User: What is the target, and where does the binder sit?

Reply: It is a relaxase/mobilisation nuclease domain from Bacillota. The modelled site is a mostly helical surface mixing aromatic and charged side chains.

User: The target sequence is: MKSLSQDMENINTINKYREIYKYHKKNPEDKQFAEEYYSELSVYKIAAKEILENYKKLPNTKEILSKLDELQEKKNTLMQEYSLNKEQLSYLVQCEKNYKKYYGIDVER

The starting binder, a nanobody, is: QLQLVESGGGLVQAGGSMRLSCAASRNIGSDAMGWHRQAPGKQRELVAKIFRDFTSYADSVKGRFTISRDNTKNTVYLQMNSLKVEDTAVYYCAAYDLRASRRYWGQGTQVTVSS

Predicted complex (target, then binder):
Amino acid sequence: MKSLSQDMENINTINKYREIYKYHKKNPEDKQFAEEYYSELSVYKIAAKEILENYKKLPNTKEILSKLDELQEKKNTLMQEYSLNKEQLSYLVQCEKNYKKYYGIDVER
Amino acid sequence: QLQLVESGGGLVQAGGSMRLSCAASRNIGSDAMGWHRQAPGKQRELVAKIFRDFTSYADSVKGRFTISRDNTKNTVYLQMNSLKVEDTAVYYCAAYDLRASRRYWGQGTQVTVSS
Repeated sequence: MKSLSQDMENINTINKYREIYKYHKKNPEDKQFAEEYYSELSVYKIAAKEILENYKKLPNTKEILSKLDELQEKKNTLMQEYSLNKEQLSYLVQCEKNYKKYYGIDVER
Repeated sequence: QLQLVESGGGLVQAGGSMRLSCAASRNIGSDAMGWHRQAPGKQRELVAKIFRDFTSYADSVKGRFTISRDNTKNTVYLQMNSLKVEDTAVYYCAAYDLRASRRYWGQGTQVTVSS
């Protein structure tokens, strides 16, 4: 349902503000901190909720971090596959153009 | 155990510039650092904050003030340009030690902007 691009944005937000969020959770009585970092805490909570909804069986922070590492690895693999497929498509398009040019056939757009 | 010492305050004419320094007694690269100010009869307010490379400013100082950090000197700076009379306040350096879950304040430095 959610795109991979959306997941990566949420992961980046979580990594950016994780320490800020941990301070807030450990110091709920520090209302000045909560006010000063309200925006950061808010975007962290939204990003974390969306990732948690997408990956409901990650029960703790260590497993969430492991899942983030897995997602990065999958992204790298998918980018490699995309690049290879893009190269194959470019080669086939050139072959088609050469074939049609050689036999006097115009290429349809 | 973190000590913060502000310096650089004083008297300046409106439209002028001033740079505040906050010297820390230890490395502050992992801390959330900020500048606050308190004008007479008003509550202390956040002016600028920095965590890692992320900075944020109060609307009243955006475009005029710049927070920065020199980790080799354990120092945080507040560059204040285009100063206004309403910027007159005691400026405080603050640090959140995120790992120890503690907040630290400096003693404050007076900034007075005359018309």

Reply: All structures and binding effects here are computed, and would need experiments to confirm them. Numbering is sequential along each chain, not an antibody scheme.

User: How does a binder with Leu98Tyr+Arg103Leu compare with the start?

Reply: It is predicted to bind more weakly, with no reliable pose. In the starting CDR3, Leu98 rests against target Glu19, Ile20 and Tyr23, while Arg103 pairs with target Asp30 and hydrogen-bonds to Gln32. Either added bulk or lost charge could be responsible.

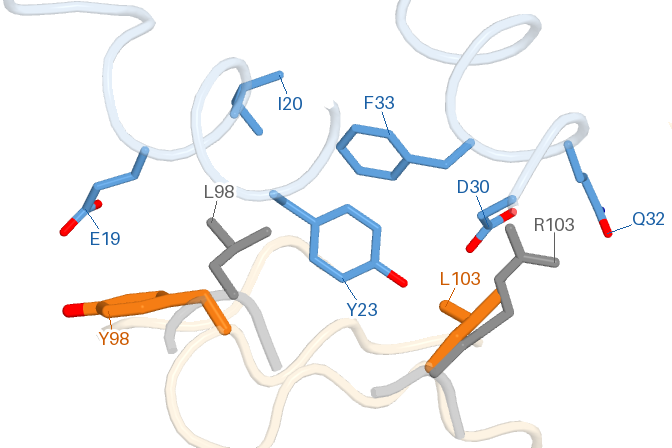
Leu98Tyr+Arg103Leu overlaid on the earlier pose, with old side chains gray, new ones orange and target residues, including Tyr23 and Asp30, blue. The close-ups each come from a single predicted structure, whose polar contacts are dashed; the discussion ignores those that don't recur across predictions.

User: Suppose Ala32Pro+Tyr96Val is introduced. What happens?

Reply: Probably little change in binding. In CDR1, Pro32 leans on target Ile20, which alanine only grazes. In CDR3, Val96 keeps target Tyr23 and Phe33 but gives up Glu36 and Tyr37. Gains and losses may cancel, and the start is retained.

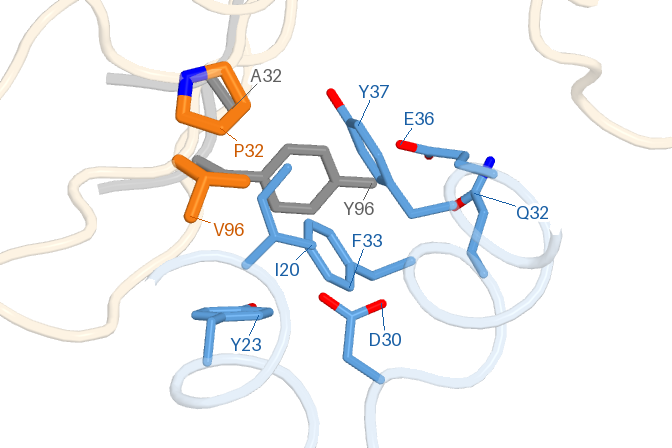
Ala32Pro+Tyr96Val with target Ile20, Tyr23 and Phe33.

User: How does Lys49Asp+Arg52Tyr alter the interaction?

Reply: It is diminished in the prediction, and no dependable pose emerges. Both changes remove CDR2 salt bridges, from Lys49 to target Glu40 and from Arg52 to target Glu19. Aspartate may also be repelled by the nearby acids.

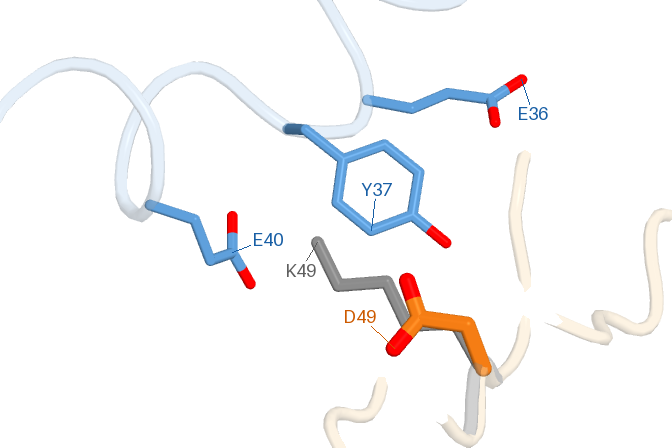
Lys49Asp overlaid on the earlier pose, near target Glu36, Tyr37 and Glu40.

User: How would binding shift with Phe51Asp+Ser101Thr?

Reply: It would likely weaken. Binder Phe51 covers target Glu19 and Ile20, an unpromising place for an acid, while Ser101 touches target Tyr23 and hydrogen-bonds to Asn27. The candidate's placement is uncertain, and neither change can be singled out.

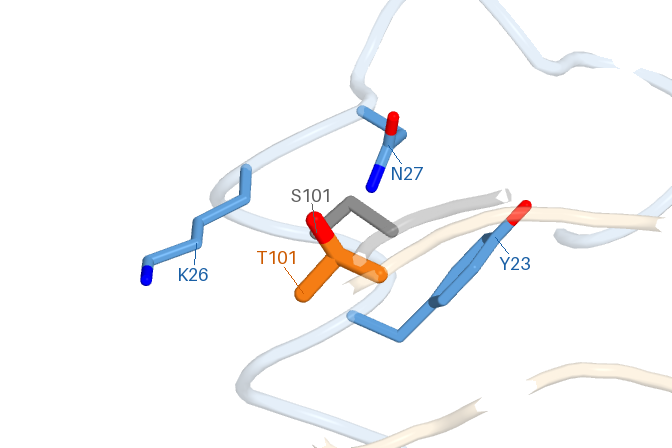
Ser101Thr with target Tyr23, Lys26 and Asn27.

User: How does Ala32Tyr alone compare with the best design so far?

Reply: It is expected to bind less tightly. Binder Ala32 just brushes target Ile20 and Tyr37. The space that accepts proline may be too small for tyrosine, though there is no trustworthy pose to show it.

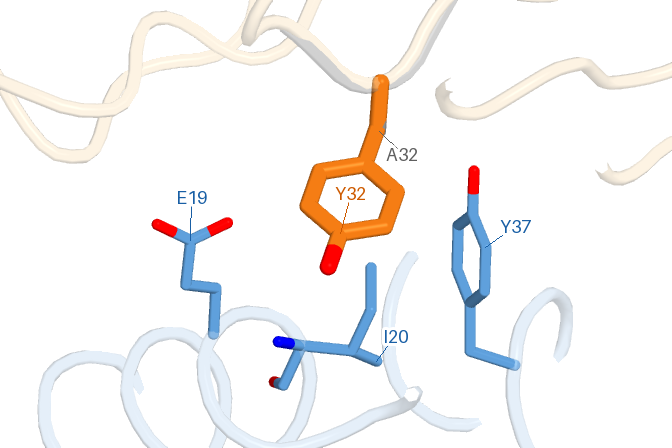
Ala32Tyr overlaid on the earlier pose, near target Ile20 and Tyr37.

User: Suppose the binder carries Lys49Asn. What follows?

Reply: Binding would probably weaken, and the pose is unresolved. Lys49 does three jobs on the target: it hydrogen-bonds to the Glu36 backbone, lies against Tyr37 and pairs with Glu40. Asparagine presumably lacks the reach and charge to replace it.

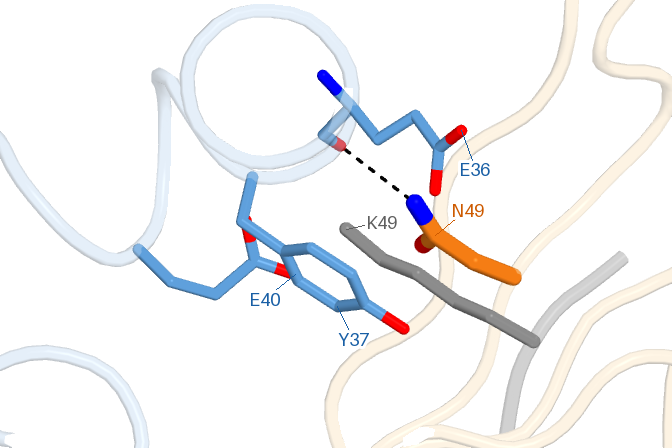
Lys49Asn with target Glu36, Tyr37 and Glu40.

User: What does Phe51His+Arg103Glu do to the interaction?

Reply: The computed interaction is diminished, with no clear placement. Histidine brings a more polar ring to target Ile20, and glutamate puts a negative charge where arginine pairs with target Asp30. Either could hurt.

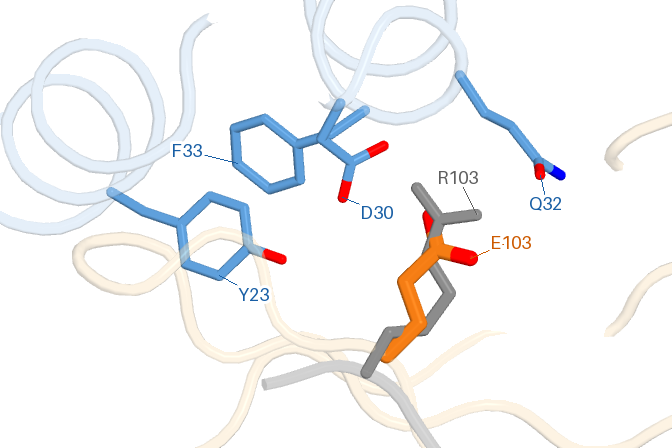
Arg103Glu overlaid on the earlier pose, near target Asp30 and Gln32.

User: How would binding move with Lys49Ile+Tyr96Arg?

Reply: It would likely decline. Isoleucine cannot keep the salt bridge to target Glu40, and arginine brings charge to where Tyr96 nestles among target Tyr23, Phe33 and Tyr37. Without a credible pose, both explanations remain inferences.

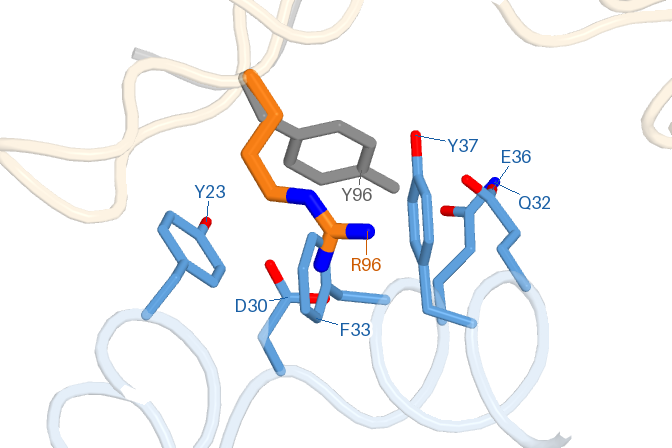
Tyr96Arg overlaid on the earlier pose, near target Tyr23, Phe33 and Tyr37.

User: How well does the Arg52Leu+Tyr96Met candidate bind?

Reply: It is predicted to bind about as well as the start, which stays the best design so far. Leu52 loses the salt bridge to target Glu19 and only skims Lys16. Met96 keeps target Tyr23 and Phe33, while binder Arg99 gains a backbone hydrogen bond with target Lys26. Neither that salt bridge nor Tyr96's hydrogen bond to target Glu36 seems essential.

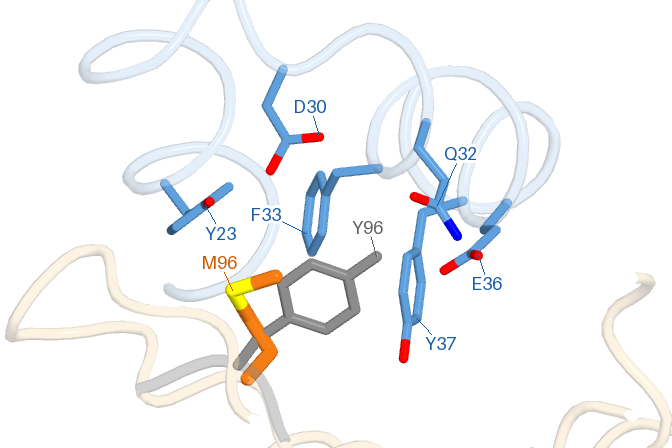
Tyr96Met with target Tyr23, Phe33 and Glu36.

User: What if Ala32Tyr+Leu98Val is introduced?

Reply: Binding would probably weaken, with no settled pose. Valine shortens the side chain lying across target Glu19, Ile20 and Tyr23, but Ala32Tyr is unfavorable alone, so valine's own effect is unknown.

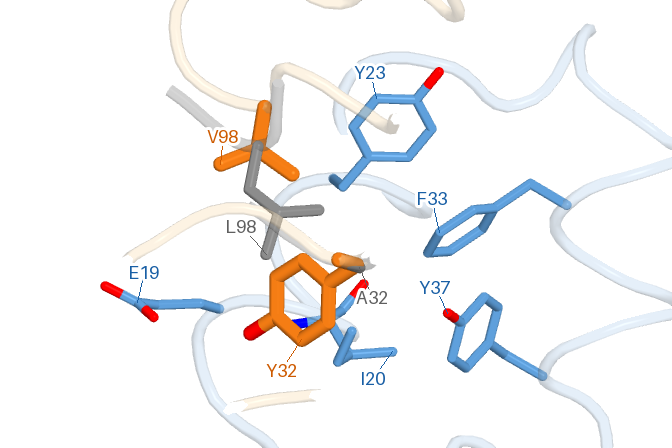
Ala32Tyr+Leu98Val overlaid on the earlier pose, near target Ile20, Tyr23 and Tyr37.

User: How does Phe51Asn+Arg52Phe affect the interaction?

Reply: It is predicted to diminish, and the new contacts are unclear. The binder loses its ring against target Ile20 and its salt bridge to Glu19. The Leu52 candidate manages without that bridge, so I suspect the missing ring, although Phe52 could also fit poorly.

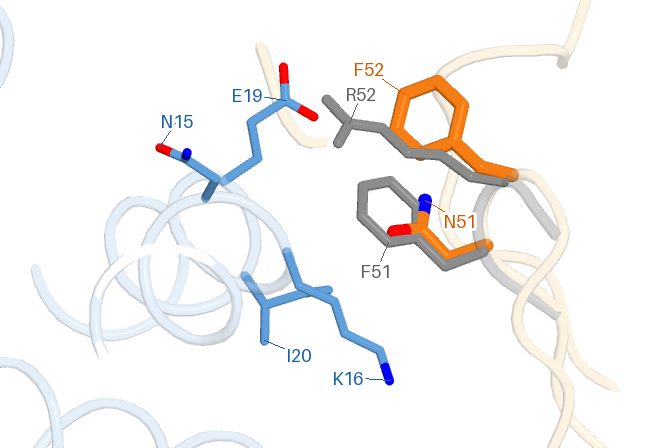
Phe51Asn+Arg52Phe overlaid on the earlier pose, near target Lys16, Glu19 and Ile20.

User: How would binding respond to Tyr96Glu+Arg102His?

Reply: It would likely weaken, leaving no convincing pose. Binder Arg102 hardly reaches target Tyr23, so the more plausible cause is glutamate replacing Tyr96 among the target's aromatic rings, close to its Glu36.

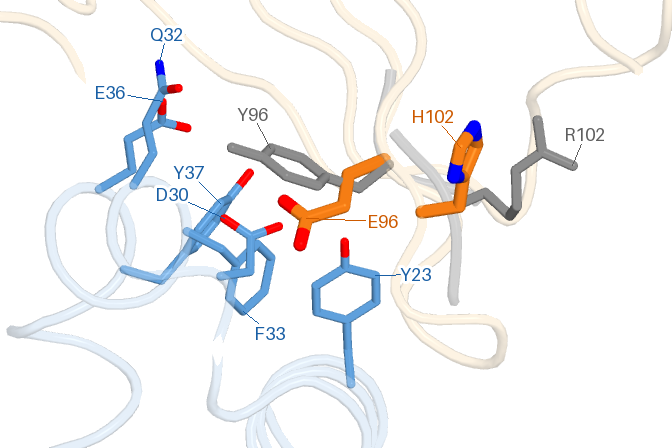
Tyr96Glu+Arg102His overlaid on the earlier pose, near target Tyr23, Phe33 and Glu36.

User: How does Tyr96Asp compare on its own?

Reply: Its predicted binding is weaker than the start's, and its placement is doubtful. Candidates with valine or methionine here hold their ground, which suggests that target Tyr23 and Phe33 want a nonpolar partner. Target Glu36 may repel an acid too.

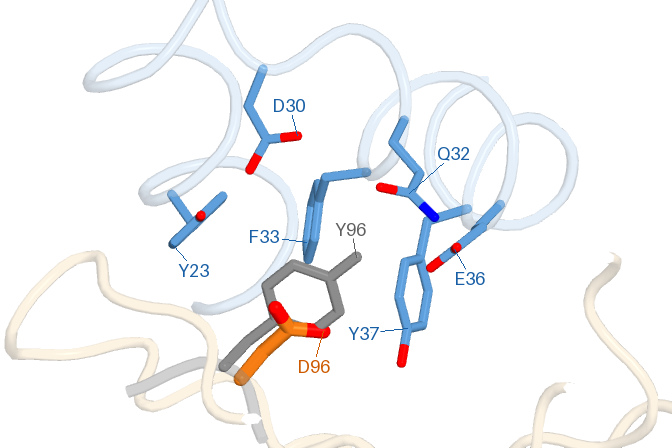
Tyr96Asp with target Tyr23, Phe33 and Glu36.

User: Suppose Phe51Tyr is introduced. What happens?

Reply: Binding would likely improve, making this the best design so far. Tyr51 keeps target Ile20 but no longer lies against Glu19, which also loses its salt bridge with binder Arg52. These contacts do not explain the gain.

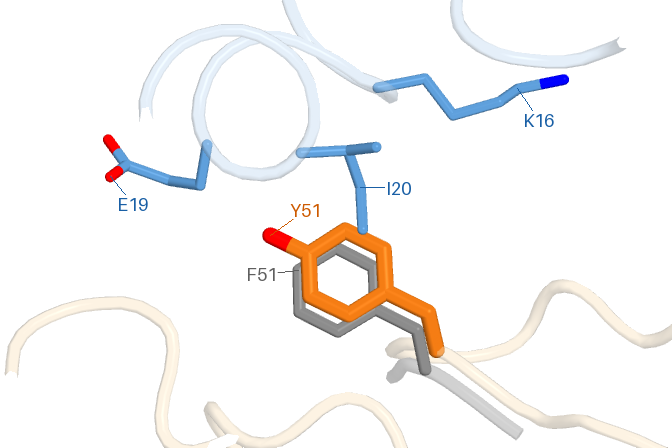
Phe51Tyr with target Lys16, Glu19 and Ile20.

User: From that design, how does Tyr51Phe+Ser101Pro alter the interaction?

Reply: The predicted interaction is greatly diminished, with no reliable pose, so Tyr51 and Ser101 stay. Besides the reversal at position 51, proline removes the serine that hydrogen-bonds to target Asn27, and may distort CDR3 beside target Tyr23.

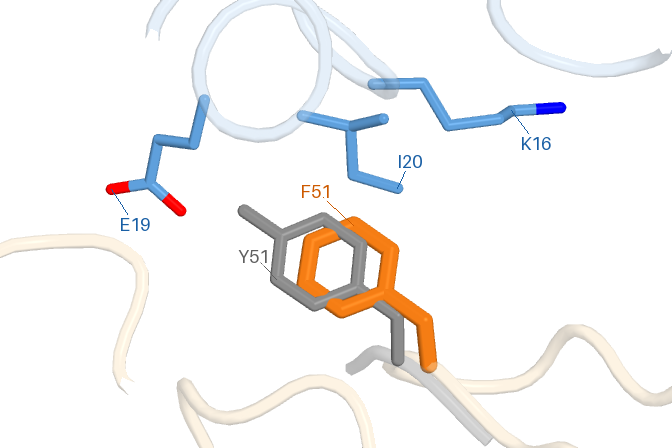
Tyr51Phe with target Lys16, Glu19 and Ile20.

User: How would binding shift if the Tyr51 design takes on Tyr96Val+Arg103Lys?

Reply: It would probably strengthen, and both changes carry forward. Val96 holds target Tyr23 and Phe33 while releasing Glu36 and Tyr37. Lys103 keeps the salt bridge to target Asp30 but lets go of Gln32. Binder Arg99 gains a backbone hydrogen bond with target Lys26. Smaller side chains may let CDR3 settle better, but neither change earns the credit alone.

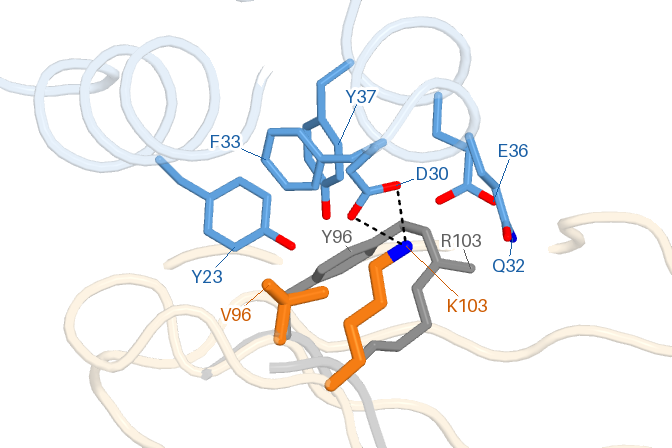
Tyr96Val+Arg103Lys with target Tyr23, Asp30 and Phe33.

User: How does adding Phe54Ser+Arg102Ser compare with the best design so far?

Reply: This candidate is predicted to bind more tightly, and both changes are kept. Phe54's contact with target Lys16 gives way to a hydrogen bond from Ser54 to target Tyr17. Binder Ala32, Tyr51 and Arg52 gain packing against target Tyr37, Tyr17 and Lys16, respectively. Position 102 still only grazes target Tyr23, so the contacts point toward Ser54, though it is not tested alone.

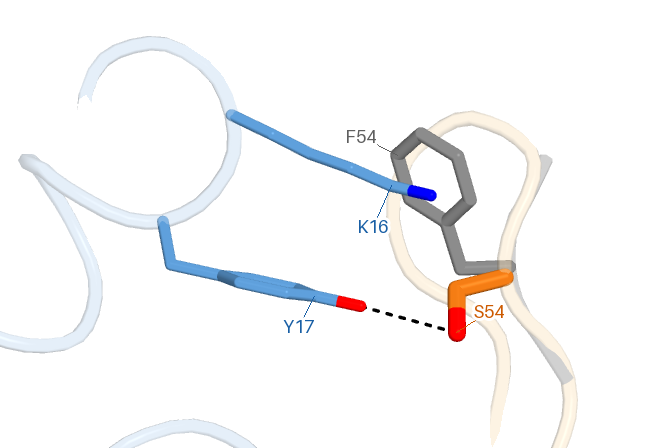
Phe54Ser with target Lys16 and Tyr17.

User: Which design ranks highest overall?

Reply: The one carrying Phe51Tyr+Phe54Ser+Tyr96Val+Arg102Ser+Arg103Lys. It ranks far above the start in the predictions, with moderate confidence in its modelled interface.

Its sequence is: QLQLVESGGGLVQAGGSMRLSCAASRNIGSDAMGWHRQAPGKQRELVAKIYRDSTSYADSVKGRFTISRDNTKNTVYLQMNSLKVEDTAVYYCAAVDLRASSKYWGQGTQVTVSS

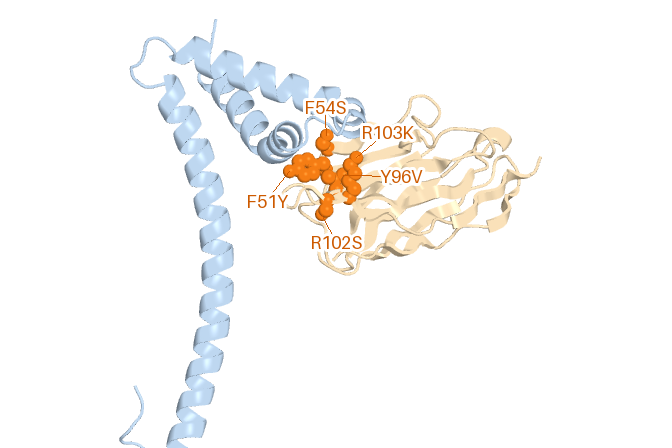
The whole complex, with the target pale blue, the binder pale orange and side chains that differ from the start as orange spheres.

User: What does this target want from a binder?

Reply: The predictions favor nonpolar packing flanked by positive charges. Binder Val96 and Leu98 cover target Tyr23 and Phe33, and an aromatic ring at position 51, preferably tyrosine, meets target Tyr17 and Ile20. Around them, binder Lys49, Arg99 and Lys103 pair with target Glu40, Glu73 and Asp30, respectively, while binder Asp53 pairs with target Lys16. Small polar Ser54 and Ser101 hydrogen-bond to target Tyr17 and Asn27, and the binder's framework His36 and Leu46 meet target Glu36.

Single changes argue against tyrosine at binder position 32, asparagine at 49 and aspartate at 96. Paired changes suggest, less firmly, avoiding other charges at 96, smaller polar residues at 51, proline at 101 and loss of the positive charge at 103.